Interviewer: The starting design is a nanobody against an HPt domain-containing protein from a Rhodospirillaceae bacterium, each chain numbered sequentially.

Target: MASEPGPAIDLDHLGIYTQGNRDLELELLTMFLPNAQGYVDAMAEQAEVVHDSEAWWMSAHSLKGVSLGVGAGQLAELAEAAELLRDGAAHRRQEQIAALRSALERVRRFVAELG

Starting design: QVQLVESGGGLVQAGDSLRLSCAASGRTFSFFNSGWFRQALGKEREFVAVIDWDGDITYYTDSVKGRFTISRDNAKNTVYLQMNSLKPEDTAVYYCARSLFFLPAYAKAEDEYYYWGQGTQVTVSS

The predicted pose of the binder on its target:
């Protein structure tokens, strides 16, 4: 059994910026989700292009940054692993995309349950 | 909660250099992109440069490429703009800005920036 991932969003981290204000948390997270989805979608497109490792790395790096910013720890870890795949085999990058999509869905459900 | 304070502006002559600093007070903000904008008298504020959360991605407006360098020191919670070979056309109030959810490495639009400094004047005489 893989170790249990932490919470989808670390609300203590996000609370540094929101002071626990639920409406502000929801506002920030609803801005986060479409942007994070955009990076994952871009990576999925780039996973099929063998020689475009720069674009892959830039998308993974950006996803890591915004995930760390909102406290999405699992996404940040998976984005970091994706960075390491910039010169990796296409099937490994495609497997990483599936993991990223699953983690992003966890965040989406977390945000829906906050609202 | 977060205050951005620019410093390092002043009056210089064409060809001179200046280094602007943007210090953030409050909590540490290592995971957000930072940018510089400028506004000349009678004109709209314009994008100058952006640096991503750890400094690996930078982007510049065309008129400053090769002359200006944006950098950051996350241990000091500070972003810099090194301005070399200054021209009278660079005269402006310079503002630093930070996004919360800046995803593109080259976001140029002001409405993507959440926190703003009060500005520092740079005047370049011919």
């Amino acid at each position: 059994m893989a170790s249990e991932p932490g919470p989808a969003i670390d609300l203590d981290h996000l609370g540094i910026y929101t002071q626990g204000n639920r409406d502000l948390e929801l506002e920030l997270l609803t801005m986060f989700l479409p942007n994070a989805q955009g990076y994952v979608d871009a990576m999925a497109e780039q996973a099929e292009v063998v020689h475009d490792s720069e674009a892959w790395w830039m998308s993974a790096h950006s996803l890591k940054g915004v995930s760390l910013g909102v406290g999405a720890g699992q996404l940040a870890e998976l984005a970091e692993a994706a960075e390491l795949l910039r010169d990796g085999a296409a099937h490994r990058r495609q497997e990483q995309i599936a993991a990223l999509r699953s983690a992003l869905e966890r965040v989406r459900r977390f945000v829906a349950e906050l609202g | 909660q977060v205050q951005l304070v620019e410093s390092g502006g002043g009056l210089v002559q064409a060809g001179d250099s200046l280094r602007l600093s943007c210090a953030a007070s409050g909590r540490t903000f290592s995971f957000f992109n930072s940018g510089w904008f400028r506004q000349a008298l009678g004109k709209e504020r314009e994008f100058v440069a952006v640096i991503d959360w750890d400094g690996d991605i930078t982007y510049y407006t065309d008129s400053v490429k090769g002359r200006f360098t944006i950098s950051r020191d996350n241990a000091k919670n500070t972003v810099y703009l090194q301005m070399n070979s200054l021209k009278p056309e660079d005269t402006a109030v310079y503002y630093c800005a930070r996004s919360l959810f800046f995803l593109p490495a080259y976001a140029k639009a002001e409405d993507e920036y959440y926190y703003w400094g009060q500005g520092t004047q740079v005047t370049v005489s011919s």

How does it sit?

Designer: It lies across the target's helices. In CDR1, Arg27, Phe29 and Phe31 cover target Ile16, Tyr17, Leu68 and Gly69. In CDR2, Asp52, Trp53 and Asp54 hydrogen-bond to target His61. In CDR3, Phe101 rests on target Leu28 and Val70, while the Leu103 backbone bonds to target Tyr39. These structures are computed, and every outcome reflects a predicted interface score rather than a measurement.

Interviewer: What happens with threonine in place of Arg27 and glycine in place of Pro104?

Designer: The score is essentially unchanged. Position 27 trades target Ile16 for Tyr17, which binder Phe29 leaves, and binder Leu100 gains target Leu28. Position 104 stays peripheral. The exchanges may cancel out, and the start remains the working design.

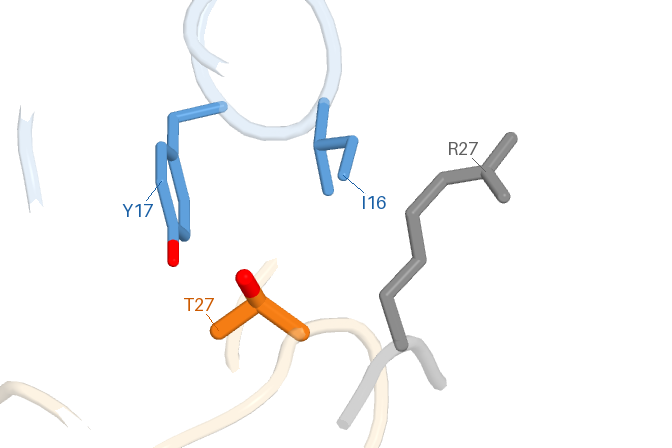
Threonine in place of Arg27 near target Ile16 and Tyr17, with the old side chain gray, the new orange and target residues blue. Dashes in these pictures mark polar contacts in a single prediction; the description keeps to bonds found in a majority of the models.

Interviewer: And isoleucine in place of Phe101, with tyrosine in place of Phe102?

Designer: That variant is inferior by the score. Phe101 lay against target Leu28 and Val70, while Phe102 grazed target Val66. The variant cannot be placed reliably, so there are no new contacts to explain the drop.

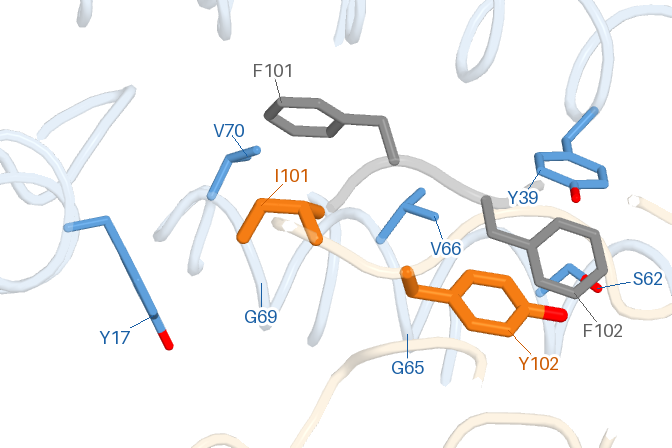
Isoleucine and tyrosine in place of Phe101 and Phe102, near target Val66 and Val70.

Interviewer: What about tyrosines in place of Arg27 and Leu103, and glutamine in place of Asp54?

Designer: By the score, it is inferior. The substitutions touch all three loops, at residues that met target Ile16, Tyr39 and His61. With the new pose uncertain, none can be singled out.

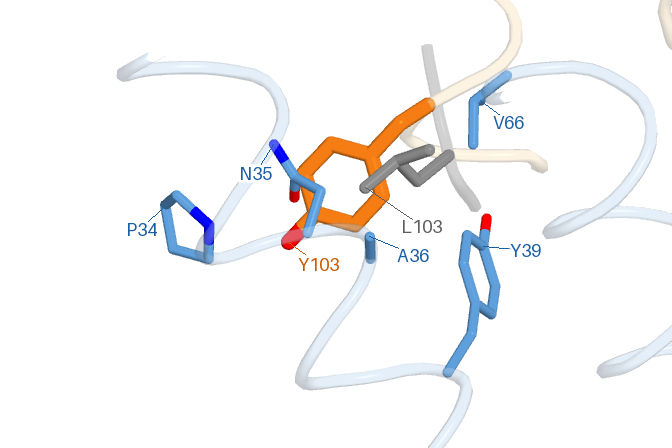
Tyrosine in place of Leu103, near target Asn35 and Tyr39.

Interviewer: Methionine in place of Phe101, alanine in place of Leu103 and asparagine in place of Tyr114?

Designer: They leave the score about level. Met101 keeps target Val70 and exchanges Leu28 for Gly69, Ala103 loses the bond to target Tyr39, and position 114 has no lasting contact. Binder Arg27 leaves target Ile16, but binder Phe102 gains target Phe32, perhaps compensating. Nothing is carried forward.

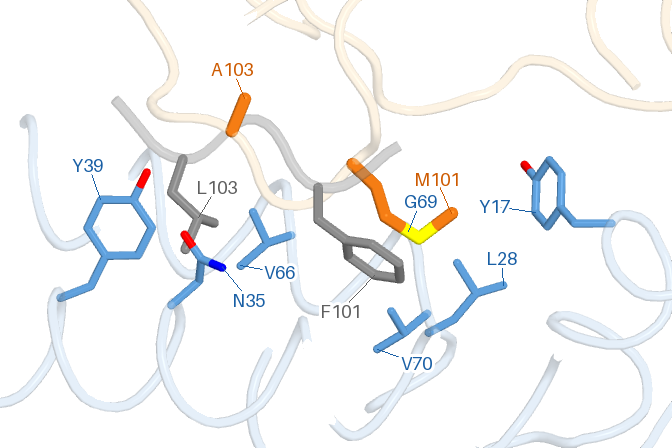
Methionine and alanine in place of Phe101 and Leu103, near target Tyr39, Gly69 and Val70.

Interviewer: How about serine in place of Asp56, tyrosine in place of Phe102 and leucine in place of Pro104?

Designer: This variant is superior by the score and becomes the working design. Where phenylalanine only grazed the target, Tyr102 settles against its Ser62, Gly65 and Val66 and hydrogen-bonds to Ser62. Ser56 keeps target Trp57 and His61, and Leu104 stays marginal. A ring bearing a hydroxyl plausibly suits this partly polar patch, though the three substitutions share the credit.

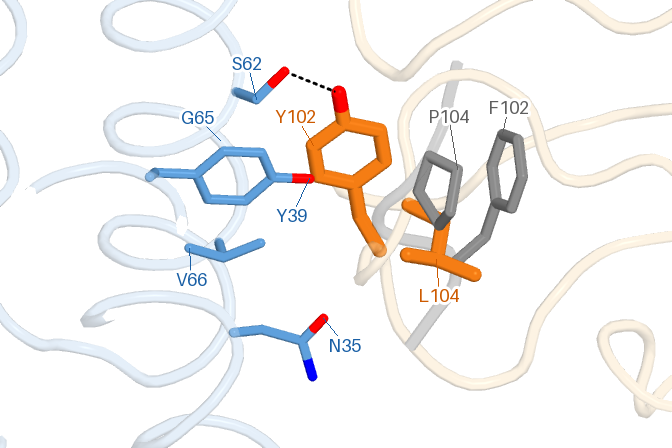
Tyrosine and leucine in place of Phe102 and Pro104, near target Tyr39, Ser62 and Val66.

Interviewer: What follows from leucine in place of Phe31 and glycine in place of Asp52?

Designer: The result is far inferior by the score, with no dependable pose. Phe31 covered target Leu68 and Gly69, and Asp52 bonded to target His61. Glycine has no side chain to offer that histidine and leucine lacks a flat ring, so either loss could matter.

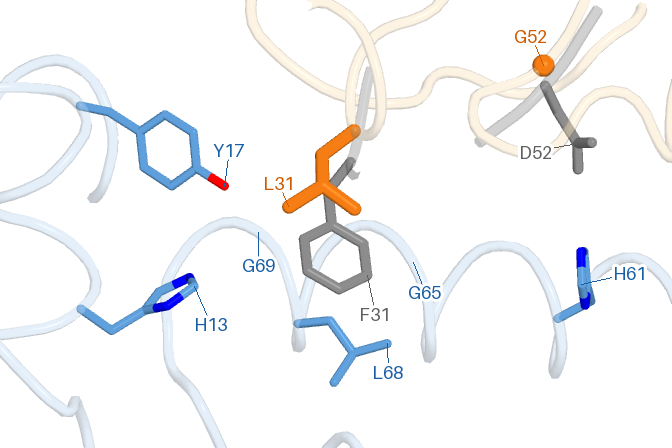
Leucine and glycine in place of Phe31 and Asp52, near target His61, Leu68 and Gly69.

Interviewer: And tyrosine in place of Phe31, with asparagine in place of Tyr114?

Designer: That pair is superior by the score, and both join the working design. Tyr31 still covers target Leu68 and Gly69, and Asn114 makes no stable contact. Elsewhere, binder Phe101 adds target Asn35 and Val66, and binder Trp53 bonds to the backbone of target His61, although the contacts of binder Phe29 with target Ile16 and binder Tyr102 with target Ser62 go. The benefit may come from the loops resettling.

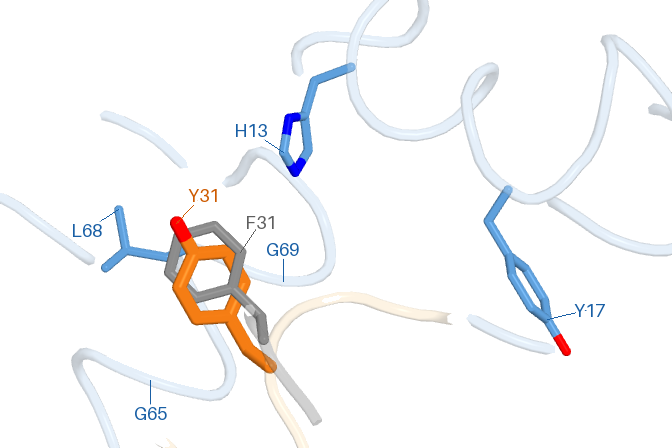
Tyrosine in place of Phe31, near target Leu68 and Gly69.

Interviewer: What about asparagine in place of Asp54 and glycine in place of Leu103?

Designer: By the score, far inferior. Asn54 loses the hydrogen bond to target His61, which binder Ser56 also leaves. Gly103 bonds to target Tyr39 through its backbone but gives up leucine's packing there. Asparagine is about aspartate's size, so the missing charge may matter, as may glycine's flexibility.

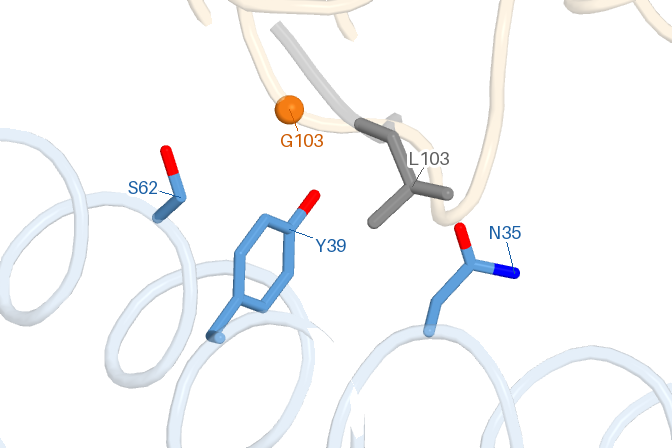
Glycine in place of Leu103, near target Asn35, Tyr39 and Ser62.

Interviewer: Proline in place of Phe29, and phenylalanine in place of Tyr102?

Designer: The variant ranks as inferior by the score. Pro29 keeps target Tyr17 but not Gly69. Tyr102 had a backbone bond to target Tyr39, whereas Phe102 merely brushes target Asn35. That bond does not use the hydroxyl, so its loss suggests the loop shifts.

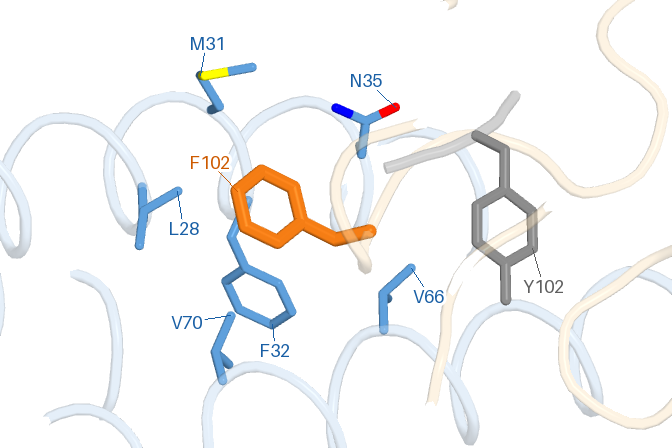
Phenylalanine in place of Tyr102, near target Phe32, Asn35 and Val66.

Interviewer: How do alanine in place of Asp52 and leucine in place of Phe101 fare?

Designer: Together they are far inferior by the score. Phe101 occupied a mostly hydrophobic patch of target Leu28, Met31, Phe32, Asn35, Val66 and Val70, while leucine reaches only target Gly69. Ala52 loses the bond to target His61, and neighbouring Trp53 loses its bond to that residue's backbone. Two anchors seem to suffer at once.

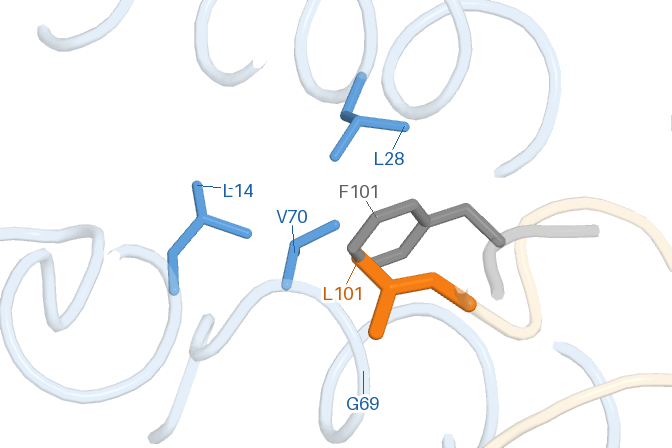
Leucine in place of Phe101, near target Leu28, Gly69 and Val70.

Interviewer: Threonine in place of Tyr31, arginine in place of Phe101 and glutamine in place of Tyr115?

Designer: This is inferior by the score, and by a wide margin. Arg101 only skims target Asn35 and Tyr39, its charge probably ill suited to the nonpolar patch. Thr31 exchanges target Leu68 for Gly65, and Gln115 loses tyrosine's hydrogen bond to target Tyr17.

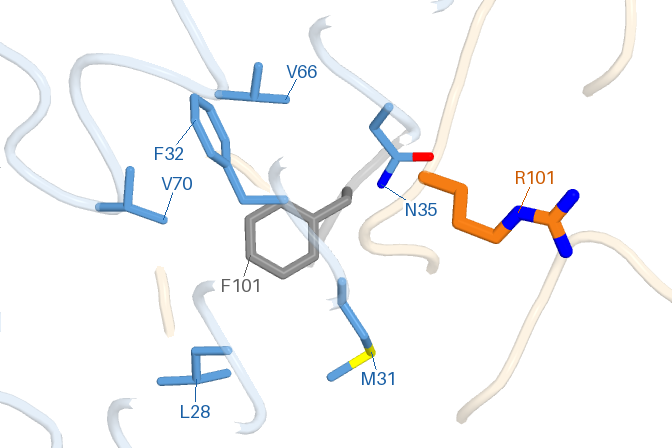
Arginine in place of Phe101, near target Leu28, Phe32 and Val66.

Interviewer: What of isoleucine in place of Tyr31 and tyrosine in place of Trp53?

Designer: The score marks it as inferior. Ile31 retains target Leu68 and Gly69 and adds Gly65. Tyr53 keeps the bonds to target His61 but misses Lys64 and Leu68, suggesting that tryptophan's broader ring is useful. Binder Tyr59 and Leu103 also leave target Met58 and Tyr39, respectively.

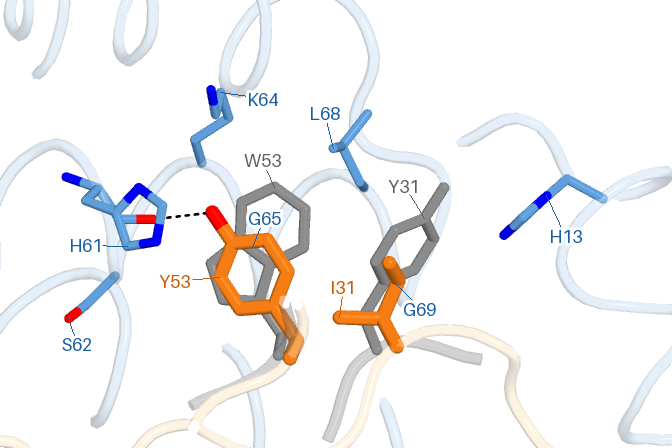
Isoleucine and tyrosine in place of Tyr31 and Trp53, near target His61, Lys64 and Leu68.

Interviewer: And asparagine in place of Asp52, with phenylalanine in place of Leu100?

Designer: It comes out inferior by the score. Asn52 loses the hydrogen bond to target His61, again hinting that this histidine favors a carboxylate. Position 100 has only glancing contact before and after, while binder Phe101 loses target Val66.

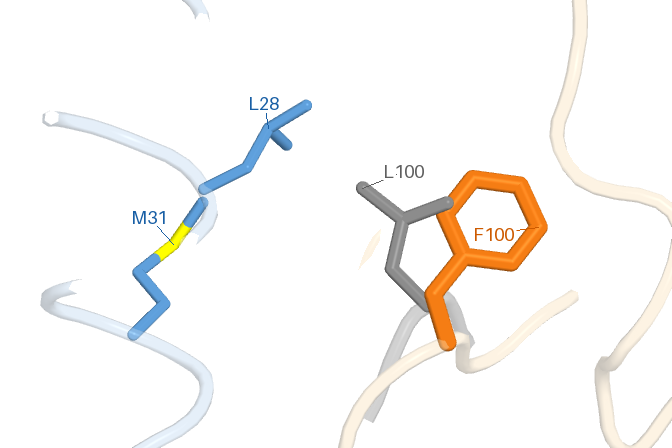
Phenylalanine in place of Leu100, near target Leu28 and Met31.

Interviewer: What about leucine in place of Asn33 and aspartate in place of Ala105?

Designer: By the score this variant is superior, and it becomes the working design. Neither position holds a contact with the target before or after. Binder Val2 gains target Tyr17 and the binder's Tyr102 backbone bonds to target Asn35, while binder Tyr59 leaves target Met58. An effect on loop shape is possible, but the contacts do not establish a cause.

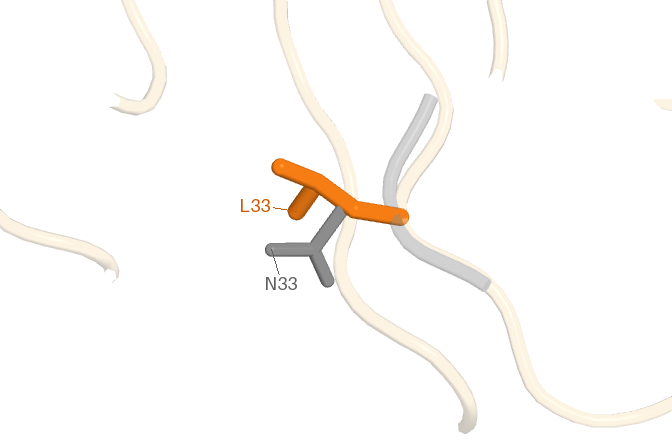
Leucine in place of Asn33, with no target residue near enough to draw.

Interviewer: Proline in place of Leu103, and lysine in place of Tyr106?

Designer: That combination is inferior by the score. Leu103 leaned on target Tyr39, which proline only grazes, and position 106 stays off the interface. The newly gained Val2 and Tyr102 contacts vanish, as does binder Tyr115's bond to target Tyr17. Proline's constrained backbone may be reshaping CDR3.

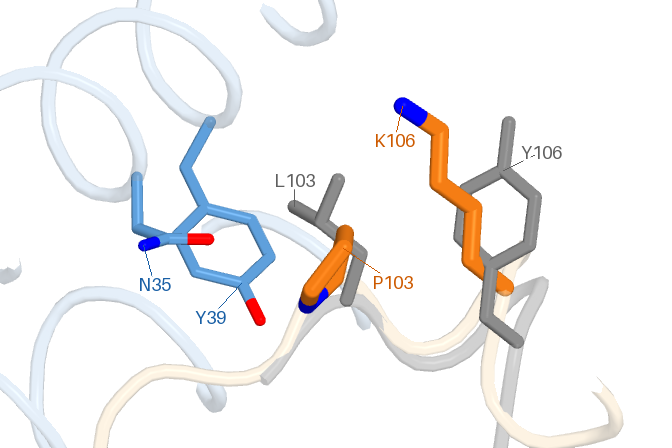
Proline and lysine in place of Leu103 and Tyr106, with target Asn35 and Tyr39.

Interviewer: How about methionine in place of Arg27, leucine in place of Phe101 and tyrosine in place of Leu104?

Designer: Far inferior by the score. Of phenylalanine's whole patch, Leu101 retains only target Asn35. Position 27 moves from target Ile16 to Leu24, and position 104 keeps target Met58. The lost ring is the likeliest cause, though no variant isolates it.

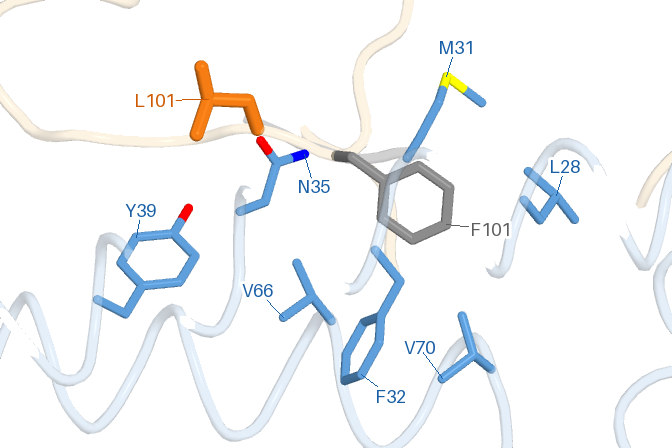
Leucine in place of Phe101, near target Phe32, Asn35 and Val70.

Interviewer: And leucine in place of Phe29, tryptophan in place of Tyr31 and isoleucine in place of Trp53?

Designer: The variant is far inferior by the score. The previous rings spanned the target from Leu14 and Tyr17 to His61 and Leu68. Changing all their shapes may spoil that fit, but the new pose is too uncertain to tell.

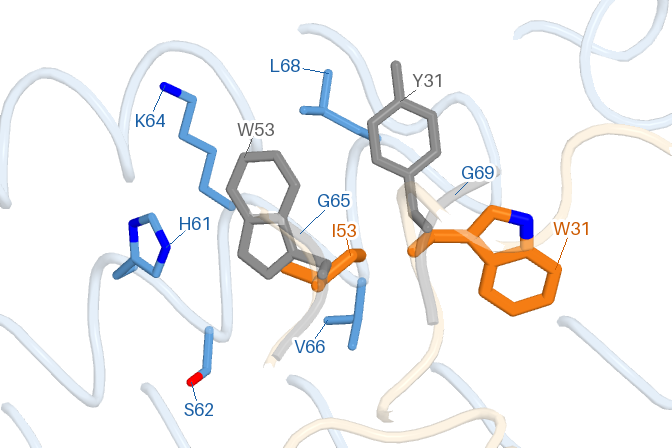
Tryptophan and isoleucine in place of Tyr31 and Trp53, near target His61, Leu68 and Gly69.

Interviewer: Which design is best overall?

Designer: The working design carrying Tyr31, Leu33, Ser56, Tyr102, Leu104, Asp105 and Asn114. It is far superior to the start by the score, and its interface is confidently predicted.

Final design: QVQLVESGGGLVQAGDSLRLSCAASGRTFSYFLSGWFRQALGKEREFVAVIDWDGSITYYTDSVKGRFTISRDNAKNTVYLQMNSLKPEDTAVYYCARSLFYLLDYAKAEDEYNYWGQGTQVTVSS

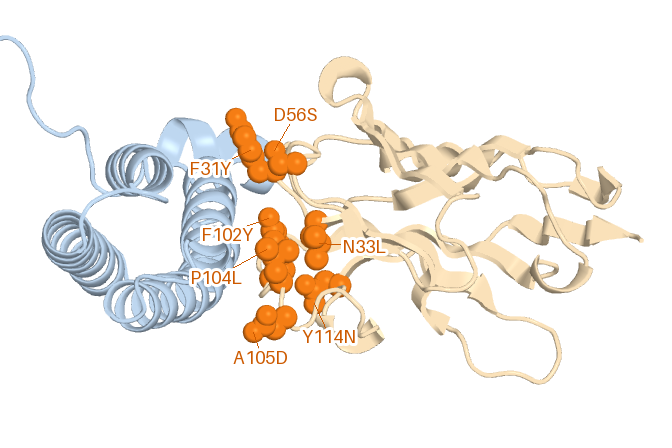
The final complex, target pale blue and binder pale orange, with side chains that differ from the start as orange spheres.

Interviewer: So what does this target want from a binder?

Designer: The predictions favor aromatic rings against its helices and polar partners around its His61. That means binder Asp52 and Asp54 bonding to the histidine, with Trp53 between them reaching target Lys64 and Leu68. Binder Phe101 fills the hydrophobic patch around target Phe32 and Val70. Methionine is tolerated there in one early combination, whereas variants with leucine, isoleucine or arginine are inferior.

Around these anchors, the predictions favor binder Phe29 and Tyr115 at target Tyr17, binder Tyr31 over target Leu68 and Gly69, and binder Tyr102 and Leu103 beside target Tyr39. Positions without direct contact can matter too. They disfavor neutralizing either aspartate at the histidine, shrinking Trp53, or putting glycine or proline at binder position 103. Since the substitutions come in groups, each preference for a single position remains an inference.